The integron gene cassette protein, a bacterial target, sets a binder a mixed chemical problem. A helical stretch displays greasy methionine and leucine side chains beside polar ones, and nearby runs a strand whose backbone can make hydrogen bonds. A partner has to cover the hydrocarbon without leaving polar groups buried and unpaired.

The target sequence: MRNLYTKSLEADIRQACNAAGASEPERNRDGILETTLADGETTVVIVPDEALRLVFKQDGKVTGTAALTGHMASPVMIALLLENANI

The starting binder, a 124-residue nanobody: QVQLQESGGGLVQAGGSLRLSCAASGRIDSNFVMGWFRQAPGKEREFVAAVRLSSGKTYYADSVKGRFTISRDNAKNTVFLQMNSLKPEDTAVYYCAGIERFPPGSGYPLIFYWGKGTQVTVSS

Computed backbone of the complex, before any changes:
């Protein structure tokens, strides 16, 4: 069984979602965390890859993506990304 | 397109204070976020503080919370970082950063603008 998230990374993601007013993230069928933004219409799939990738969707359609590497993958930066999608 | 100019760095004793400023020039989106990153010798650049210019919402790294205050000024497109209770661990080059809104439907992430940096040295 592959662990997609470290304990600290998952905690950072949950902290960021809370700070941005997004829903508590839940794992999808592939074990990947998903959240819904404060607008209630945008879902964000948060993929732990070489970078932390965020995939924004509305009505099942990808509307944008973002990648955070190294020093940029902090809870504050993740929250900023989530908030920018709602503005 | 956007240029950032920092000032206010210098040498200060531990426990002291410094105030950094950063002015943005060029065309700024109303939802522009301005802030500060820092890079100590041998370390990666890390987030310090930011403020969204439209709403005034502020963000702080845990390591500086309660000691540093970011503010936007009455002057157009300028932010300040008030650094109090400085520690030797705060020694770094401080970079002003601008973060442009993620455009809807663009498929691209954030757009970052960087200043040239200003040295802050905190002696014990």
């Amino acid at each position: 069984m592959r662990n997609l998230y470290t304990k600290s990374l998952e905690a950072d993601i949950r902290q960021a979602c809370n700070a941005a007013g997004a829903s508590e993230p839940e794992r999808n069928r592939d074990g990947i965390l998903e959240t819904t933004l404060a607008d209630g219409e945008t879902t964000v799939v948060i993929v732990p890859d070489e970078a932390l990738r965020l995939v924004f969707k509305q009505d099942g359609k990808v509307t944008g993506t973002a990648a955070l590497t190294g020093h940029m993958a902090s809870p504050v930066m993740i929250a900023l990304l989530l908030e920018n999608a709602n503005i | 397109q956007v240029q950032l100019q920092e000032s206010g760095g210098g040498l200060v004793q531990a426990g002291g204070s410094l105030r950094l400023s950063c002015a943005a020039s060029g065309r700024i989106d109303s939802n522009f976020v301005m802030g500060w990153f820092r890079q100590a010798p041998g370390k990666e650049r890390e987030f310090v503080a930011a403020v969204r210019l439209s709403s005034g919402k502020t963000y702080y790294a845990d390591s500086v919370k309660g000691r540093f205050t970011i503010s936007r000024d009455n002057a157009k497109n300028t932010v300040f970082l008030q650094m109090n209770s400085l520690k030797p661990e705060d020694t770094a080059v401080y970079y002003c950063a601008g973060i442009e809104r993620f455009p809807p439907g663009s498929g691209y992430p954030l757009i970052f603008y960087w200043g040239k940096g200003t040295q802050v040295t905190v002696s014990s």

Residues are numbered sequentially along each chain, without any antibody scheme. Every structure and binding effect here is computed, not measured.

At the outset, the binder's framework and CDR2 loop lie against the target's helical stretch, while CDR3 reaches toward the strand. This design is the current lead until a mutant improves on it.

With tyrosine in place of Ile99 and leucine in place of Phe102, the binder is predicted to hold the target more loosely. In the current lead, Ile99 rests on the target's Met77, and Phe102 covers its Phe56, Gly64 and Thr65. The mutant has no reliable modelled pose, so its contacts cannot say what changes.

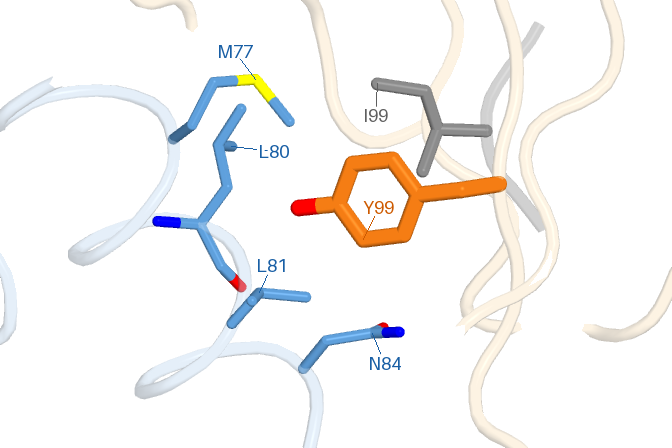
Tyrosine in place of Ile99 near the target's Met77, Leu80 and Leu81, with the old side chain gray, the new one orange and target residues blue. Here and below, any dashes link polar atoms that lie close in one sampled model; a bond that most other predictions lack is treated as absent in the text.

Leucine in place of both Ile99 and Phe102 leaves predicted binding about flat. Leu99 only grazes the target's Leu80, Leu81 and Asn84, and Leu102 finds no lasting contact. Since both mutants so far share Leu102, position 99 appears to accept leucine more readily than a bulky ring. The starting design stays.

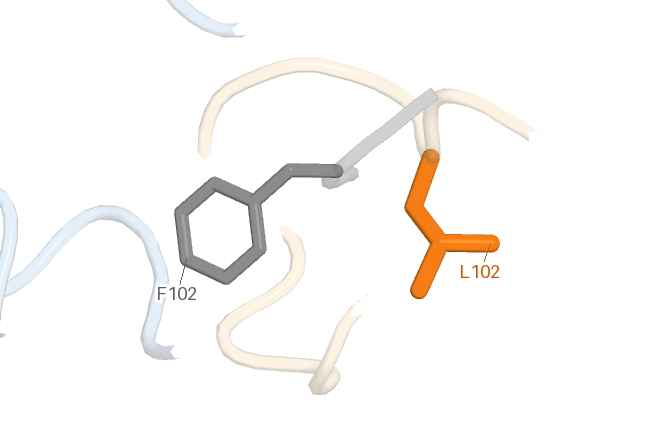
Leucine in place of Phe102, with the old binder laid onto the new pose and no target residue close enough to draw.

Owing to valine in place of Gly105 and phenylalanine in place of Tyr108, the modelled complex weakens. The original residues merely brush the target's Thr63 and Thr65, respectively, and the mutant cannot be placed with confidence. Losing glycine's flexibility or tyrosine's hydroxyl could each matter.

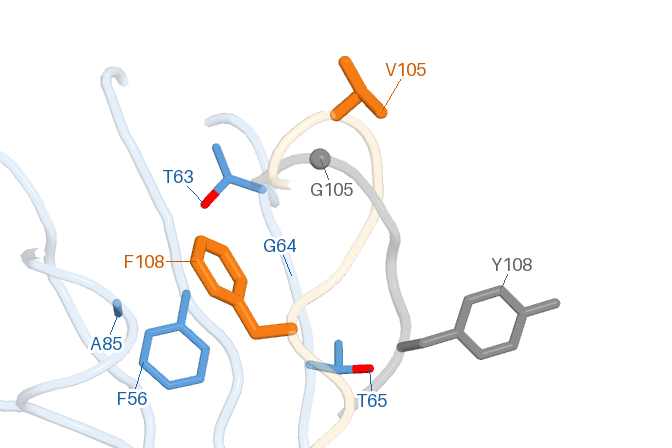
Valine in place of Gly105 and phenylalanine in place of Tyr108, laid onto the earlier pose near the target's Phe56 and Thr63 to Thr65.

Given methionine in place of Phe102 and proline in place of Ser106, the binder is expected to bind less tightly. The pair removes a ring from the target's strand and stiffens the loop where it skims the target's Thr63. No dependable pose emerges to separate these effects.

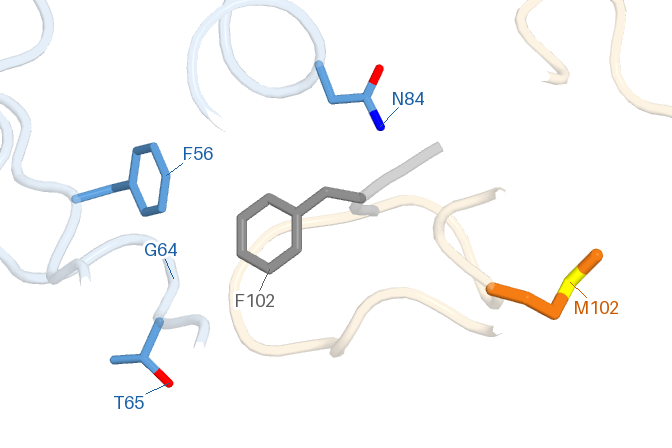
Methionine in place of Phe102, laid onto the earlier pose near the target's Phe56, Gly64 and Thr65.

Asparagine in place of Arg52 sends predicted binding up. This CDR2 arginine hydrogen-bonds to the target's Asn84 and leans on its Ile87; asparagine keeps only the bond. Elsewhere, the binder's Val33 gains contact with the target's Asn84 and its Glu44 bonds to the target's His71, while Arg101, Leu110 and Phe112 in CDR3 each lose an interaction. A compact amide may make the same bond with less flexibility to give up. This mutant becomes the current lead.

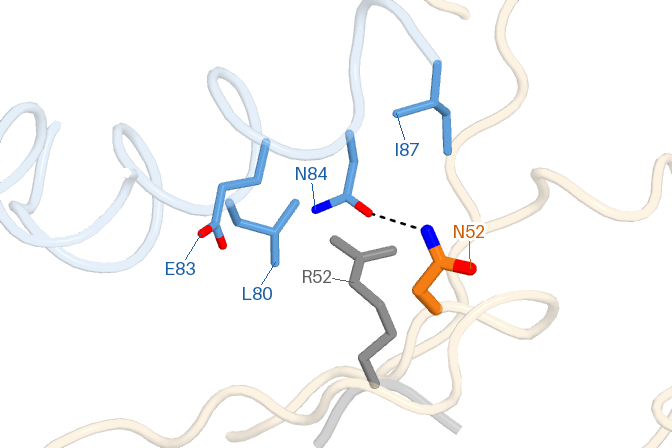
Asparagine in place of Arg52, beside the target's Leu80, Glu83, Asn84 and Ile87.

Owing to tyrosine in place of Asn52, the complex is predicted to weaken greatly. No trustworthy pose remains. A rigid ring probably fits poorly where the small amide reaches the target's Asn84, so asparagine stays.

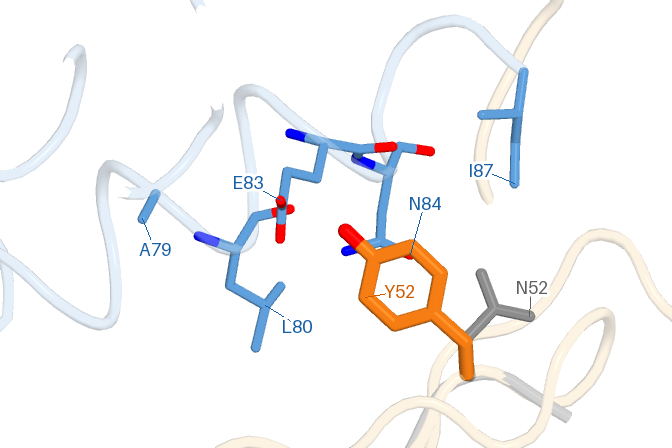
Tyrosine in place of Asn52, laid onto the earlier pose near the target's Leu80, Glu83 and Asn84.

With tryptophan in place of Tyr108 and glutamate in place of Pro109, the binder is predicted to grip far more tightly. Tyr108 hardly reaches the strand, whereas Trp108 lies against the target's Phe56, Thr63, Gly64, Thr65 and Ala85. Its backbone pairs with the target's Thr63 and Thr65, and its side chain bonds to the Thr63 backbone. Glu109, like proline, only skims the target's Thr65. The contacts point toward tryptophan, but removing proline may free the loop to pair, so the credit cannot be divided. Both replacements enter the current lead.

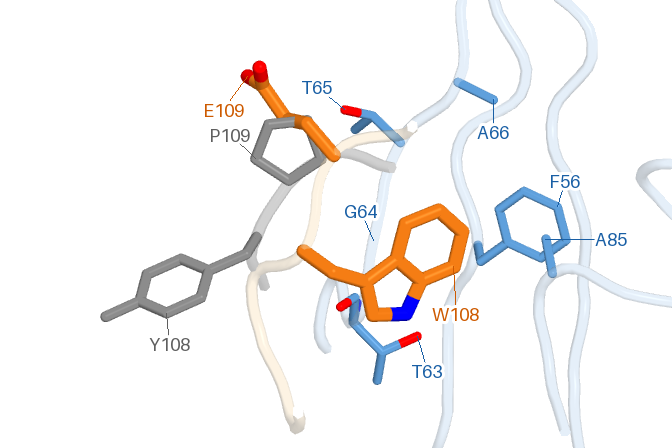
Tryptophan in place of Tyr108 and glutamate in place of Pro109, beside the target's Phe56, Thr63 to Ala66 and Ala85.

Leucine in place of Phe112 brings predicted binding down. Phenylalanine spans the target's Met72 and Met77, but leucine reaches only Met72. Methionine nestles well against aromatic rings, and the smaller side chain seems to leave this patch partly uncovered.

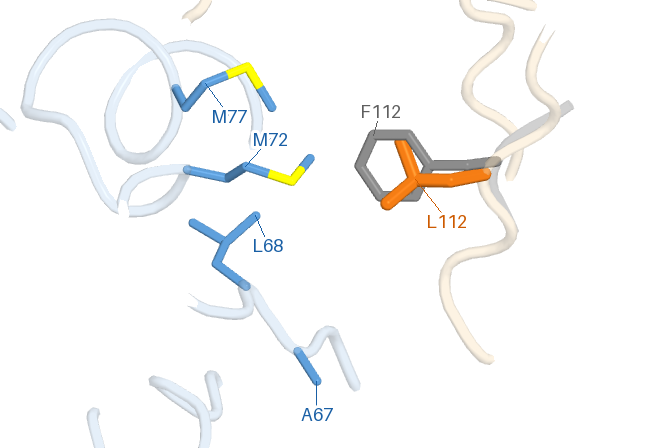
Leucine in place of Phe112, near the target's Leu68, Met72 and Met77.

Owing to methionine in place of Lys57 and isoleucine in place of Tyr59, the computed complex weakens sharply. Lys57 forms a salt bridge with the target's Glu83, which neutral methionine cannot. Tyr59 covers the target's Val76, Leu80 and Glu83 and hydrogen-bonds to Glu83 and Asn84; isoleucine retains only Leu80. The binder's Asn52 also loses its bond. Stripping so many polar partners from the helix plausibly explains the drop.

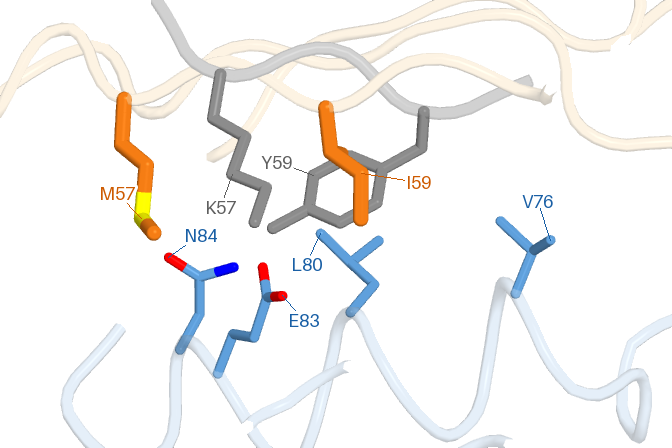
Methionine in place of Lys57 and isoleucine in place of Tyr59, facing the target's Val76, Leu80, Glu83 and Asn84.

Carrying asparagine in place of Tyr59 and tryptophan in place of Glu109, the binder is expected to bind far more loosely. Its pose is uncertain. Asparagine is polar but lacks tyrosine's reach and broad face, though new bulk beside the target's Thr65 could also be responsible.

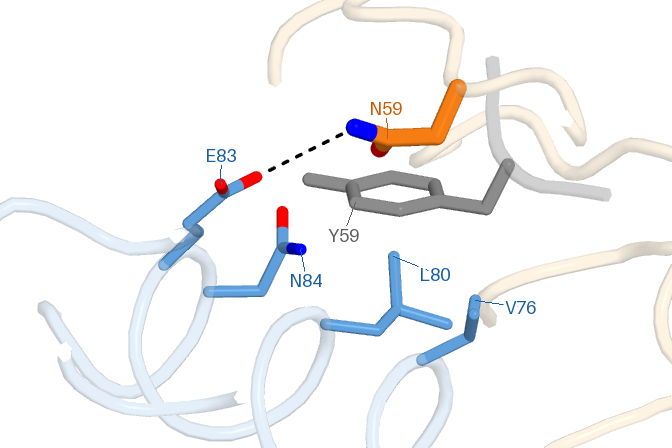
Asparagine in place of Tyr59, near the target's Val76, Leu80, Glu83 and Asn84.

Proline in place of Leu110 lowers predicted binding. Leucine sits against the target's Ala66 and Leu81 while its backbone pairs with the target's Thr65. Proline keeps only the Ala66 contact. It has no backbone NH to donate and little reach, which likely accounts for both losses.

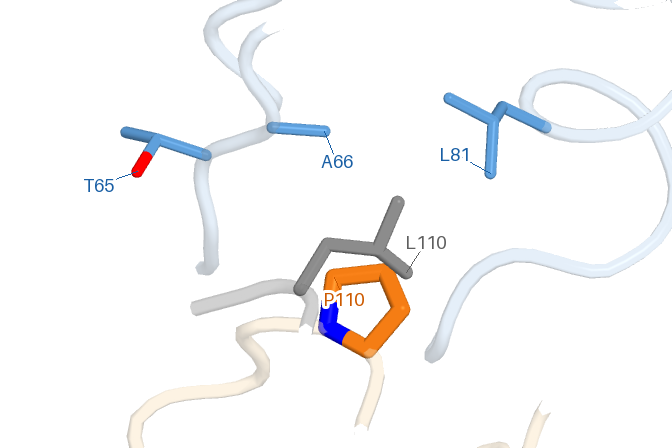
Proline in place of Leu110, beside the target's Thr65, Ala66 and Leu81.

With leucine in place of Gly107, the modelled complex holds about as before. A backbone hydrogen bond to the target's Thr63 gives way to contact with its Val62. The exchange appears even, and the current lead keeps glycine.

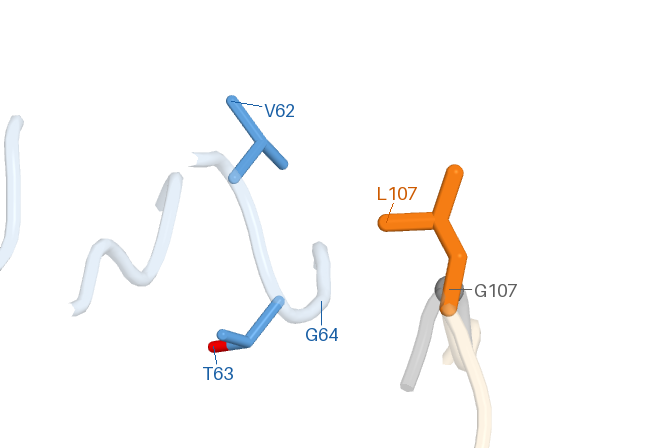
Leucine in place of Gly107, beside the target's Val62, Thr63 and Gly64.

With phenylalanine in place of both Asn52 and Tyr59, the binder is predicted to hold on much more loosely. Phe52 meets the target's Leu80 but cannot bond to its Asn84, and Phe59 has no persistent contact. Neither ring carries a polar group, which suggests that hydrocarbon alone serves this part of the helix poorly.

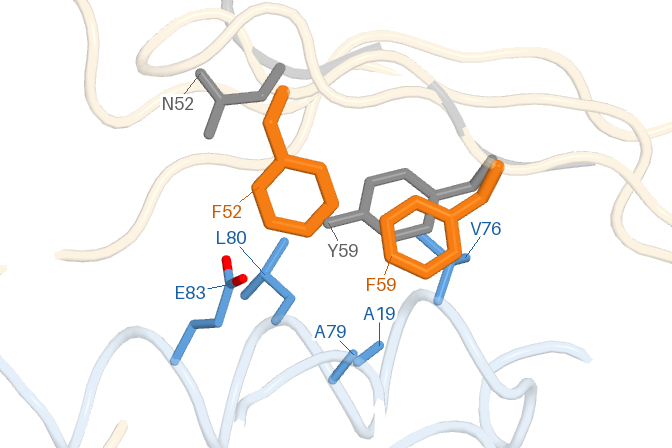
Phenylalanine in place of Asn52 and Tyr59, with the old binder laid onto the new pose near the target's Val76, Leu80 and Glu83.

Leucine in place of both Ala50 and Tyr59 sends predicted binding far down. Ala50 only just reaches the target's Leu80, and the mutant yields no credible pose. Crowding is possible, as is the loss of tyrosine's bonds. Every mutant lacking Tyr59 fares badly, although each carries a second replacement.

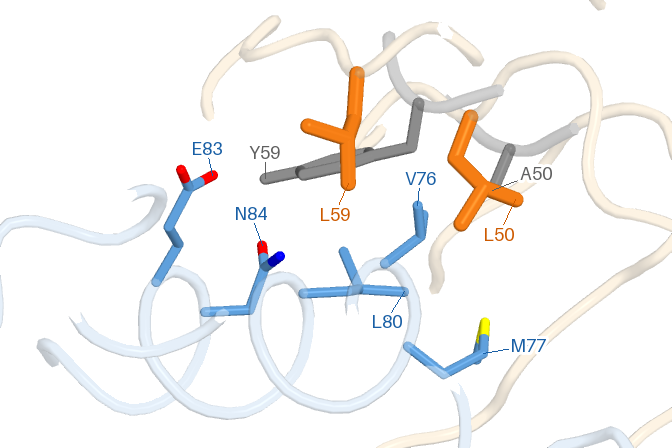
Leucine in place of Ala50 and Tyr59, near the target's Val76, Met77, Leu80, Glu83 and Asn84.

With alanine in place of Ser106, the complex is expected to stay much as it is. Serine brushes the target's Val62 and Thr63, and alanine just Thr63, so the hydroxyl seems to contribute little.

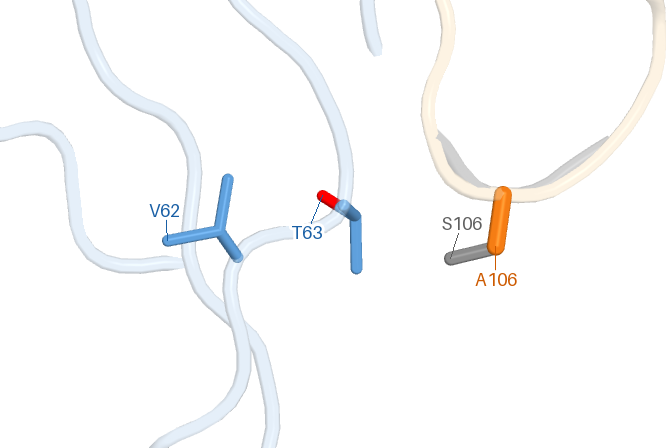
Alanine in place of Ser106, near the target's Val62 and Thr63.

Given aspartate in place of Ser106, the binder is predicted to bind about like the current lead. Aspartate settles more closely against the target's Thr63 but gains no hydrogen bond or salt bridge. This position apparently tolerates a charge without profiting, and serine stays.

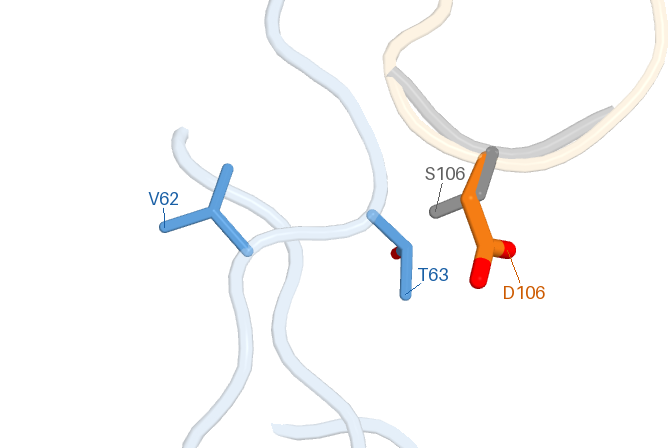
Aspartate in place of Ser106, near the target's Val62 and Thr63.

Lysine in place of Trp108 takes predicted binding down. Of tryptophan's interactions, only the backbone pairing with the target's Thr65 survives, and the binder's Arg101 loses its bonds to the target's Ala85 and Ile87. Glu109 is unchanged, so tryptophan itself matters, probably because its flat ring covers a surface that a thin, charged chain cannot.

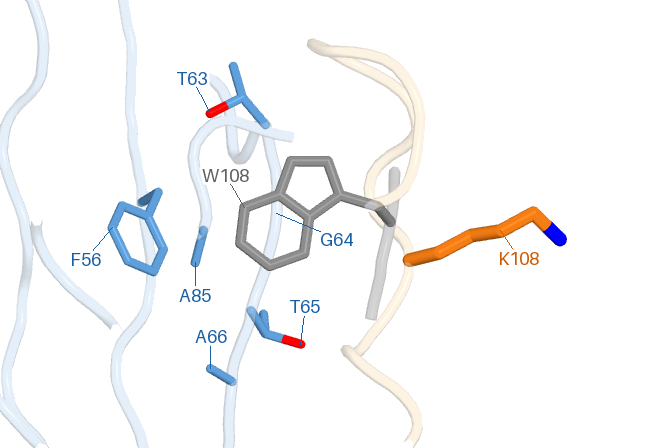
Lysine in place of Trp108, beside the target's Phe56, Thr63 to Ala66 and Ala85.

Owing to tyrosine in place of Leu110, the modelled complex strengthens greatly. Tyrosine preserves the backbone pairing with the target's Thr65 and the contacts with its Ala66 and Leu81. It adds contact with the target's Phe56 and hydrogen bonds to the backbone of its Leu81, Asn84 and Ala85. The ring seems to fill the space between strand and helix while the hydroxyl satisfies backbone groups at the helix end. This mutant is now the current lead.

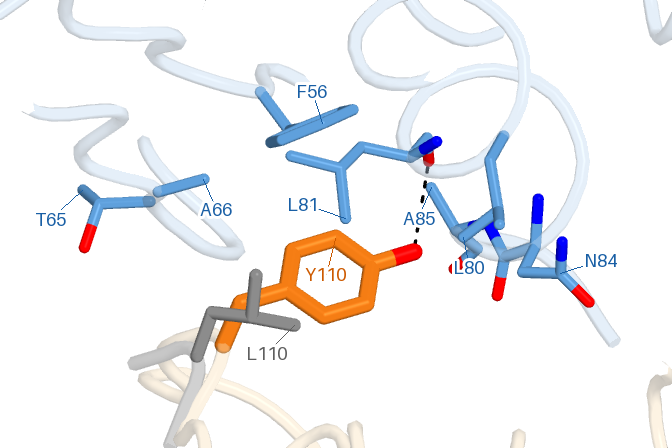
Tyrosine in place of Leu110, among the target's Phe56, Thr65, Ala66, Leu81, Asn84 and Ala85.

With histidine in place of Asn31 and tryptophan in place of Phe112, the binder is predicted to bind more loosely. In CDR1, His31 retains asparagine's hold on the target's Ile87 and adds a backbone bond to its Asn84. Trp112 still meets the target's Met72 and Met77 but loses Leu68, which phenylalanine reaches in the current lead. The larger ring may fit less well, though either replacement could be responsible.

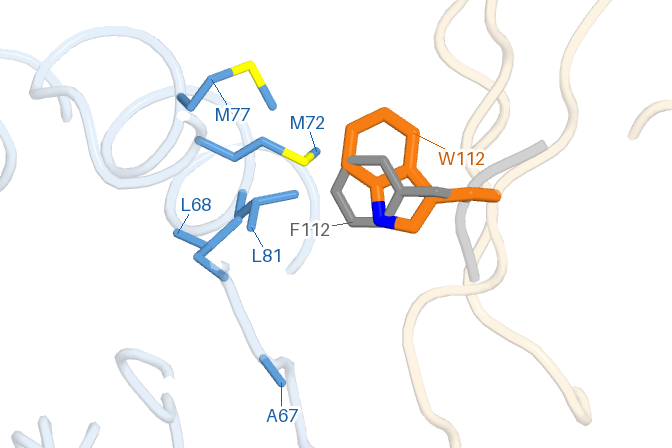
Tryptophan in place of Phe112, near the target's Leu68, Met72, Met77 and Leu81.

The best design overall therefore carries Asn52, Trp108, Glu109 and Tyr110. It has a confidently modelled interface and is predicted to bind far better than the start.

Its sequence: QVQLQESGGGLVQAGGSLRLSCAASGRIDSNFVMGWFRQAPGKEREFVAAVNLSSGKTYYADSVKGRFTISRDNAKNTVFLQMNSLKPEDTAVYYCAGIERFPPGSGWEYIFYWGKGTQVTVSS

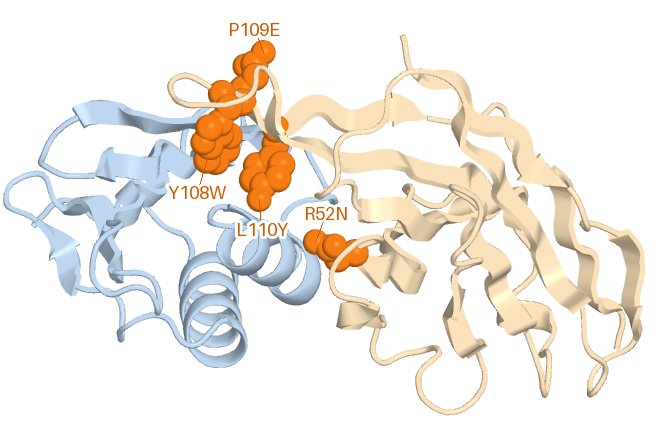
The whole final complex, with the target pale blue, the binder pale orange and side chains that differ from the start as orange spheres.

The predictions favor a CDR3 that pairs its backbone with the target's Thr63 and Thr65 and presents large aromatics that can also hydrogen-bond: tryptophan at binder position 108 and tyrosine at 110, both against the target's Phe56. Phenylalanine at 112 suits the target's Leu68, Met72 and Met77, alongside the framework's Phe37 and Phe47. The target's Glu83 and Asn84 appear to want polar partners, supplied by a compact Asn52, a positive Lys57 and Tyr59, while the binder's Asn31 and Arg101 hold the target's tail. Positions 106 and 107 allow some variety. The predictions argue against rings at 52, purely greasy replacements for the polar CDR2 residues, lysine at 108, proline at 110 and a smaller side chain at 112.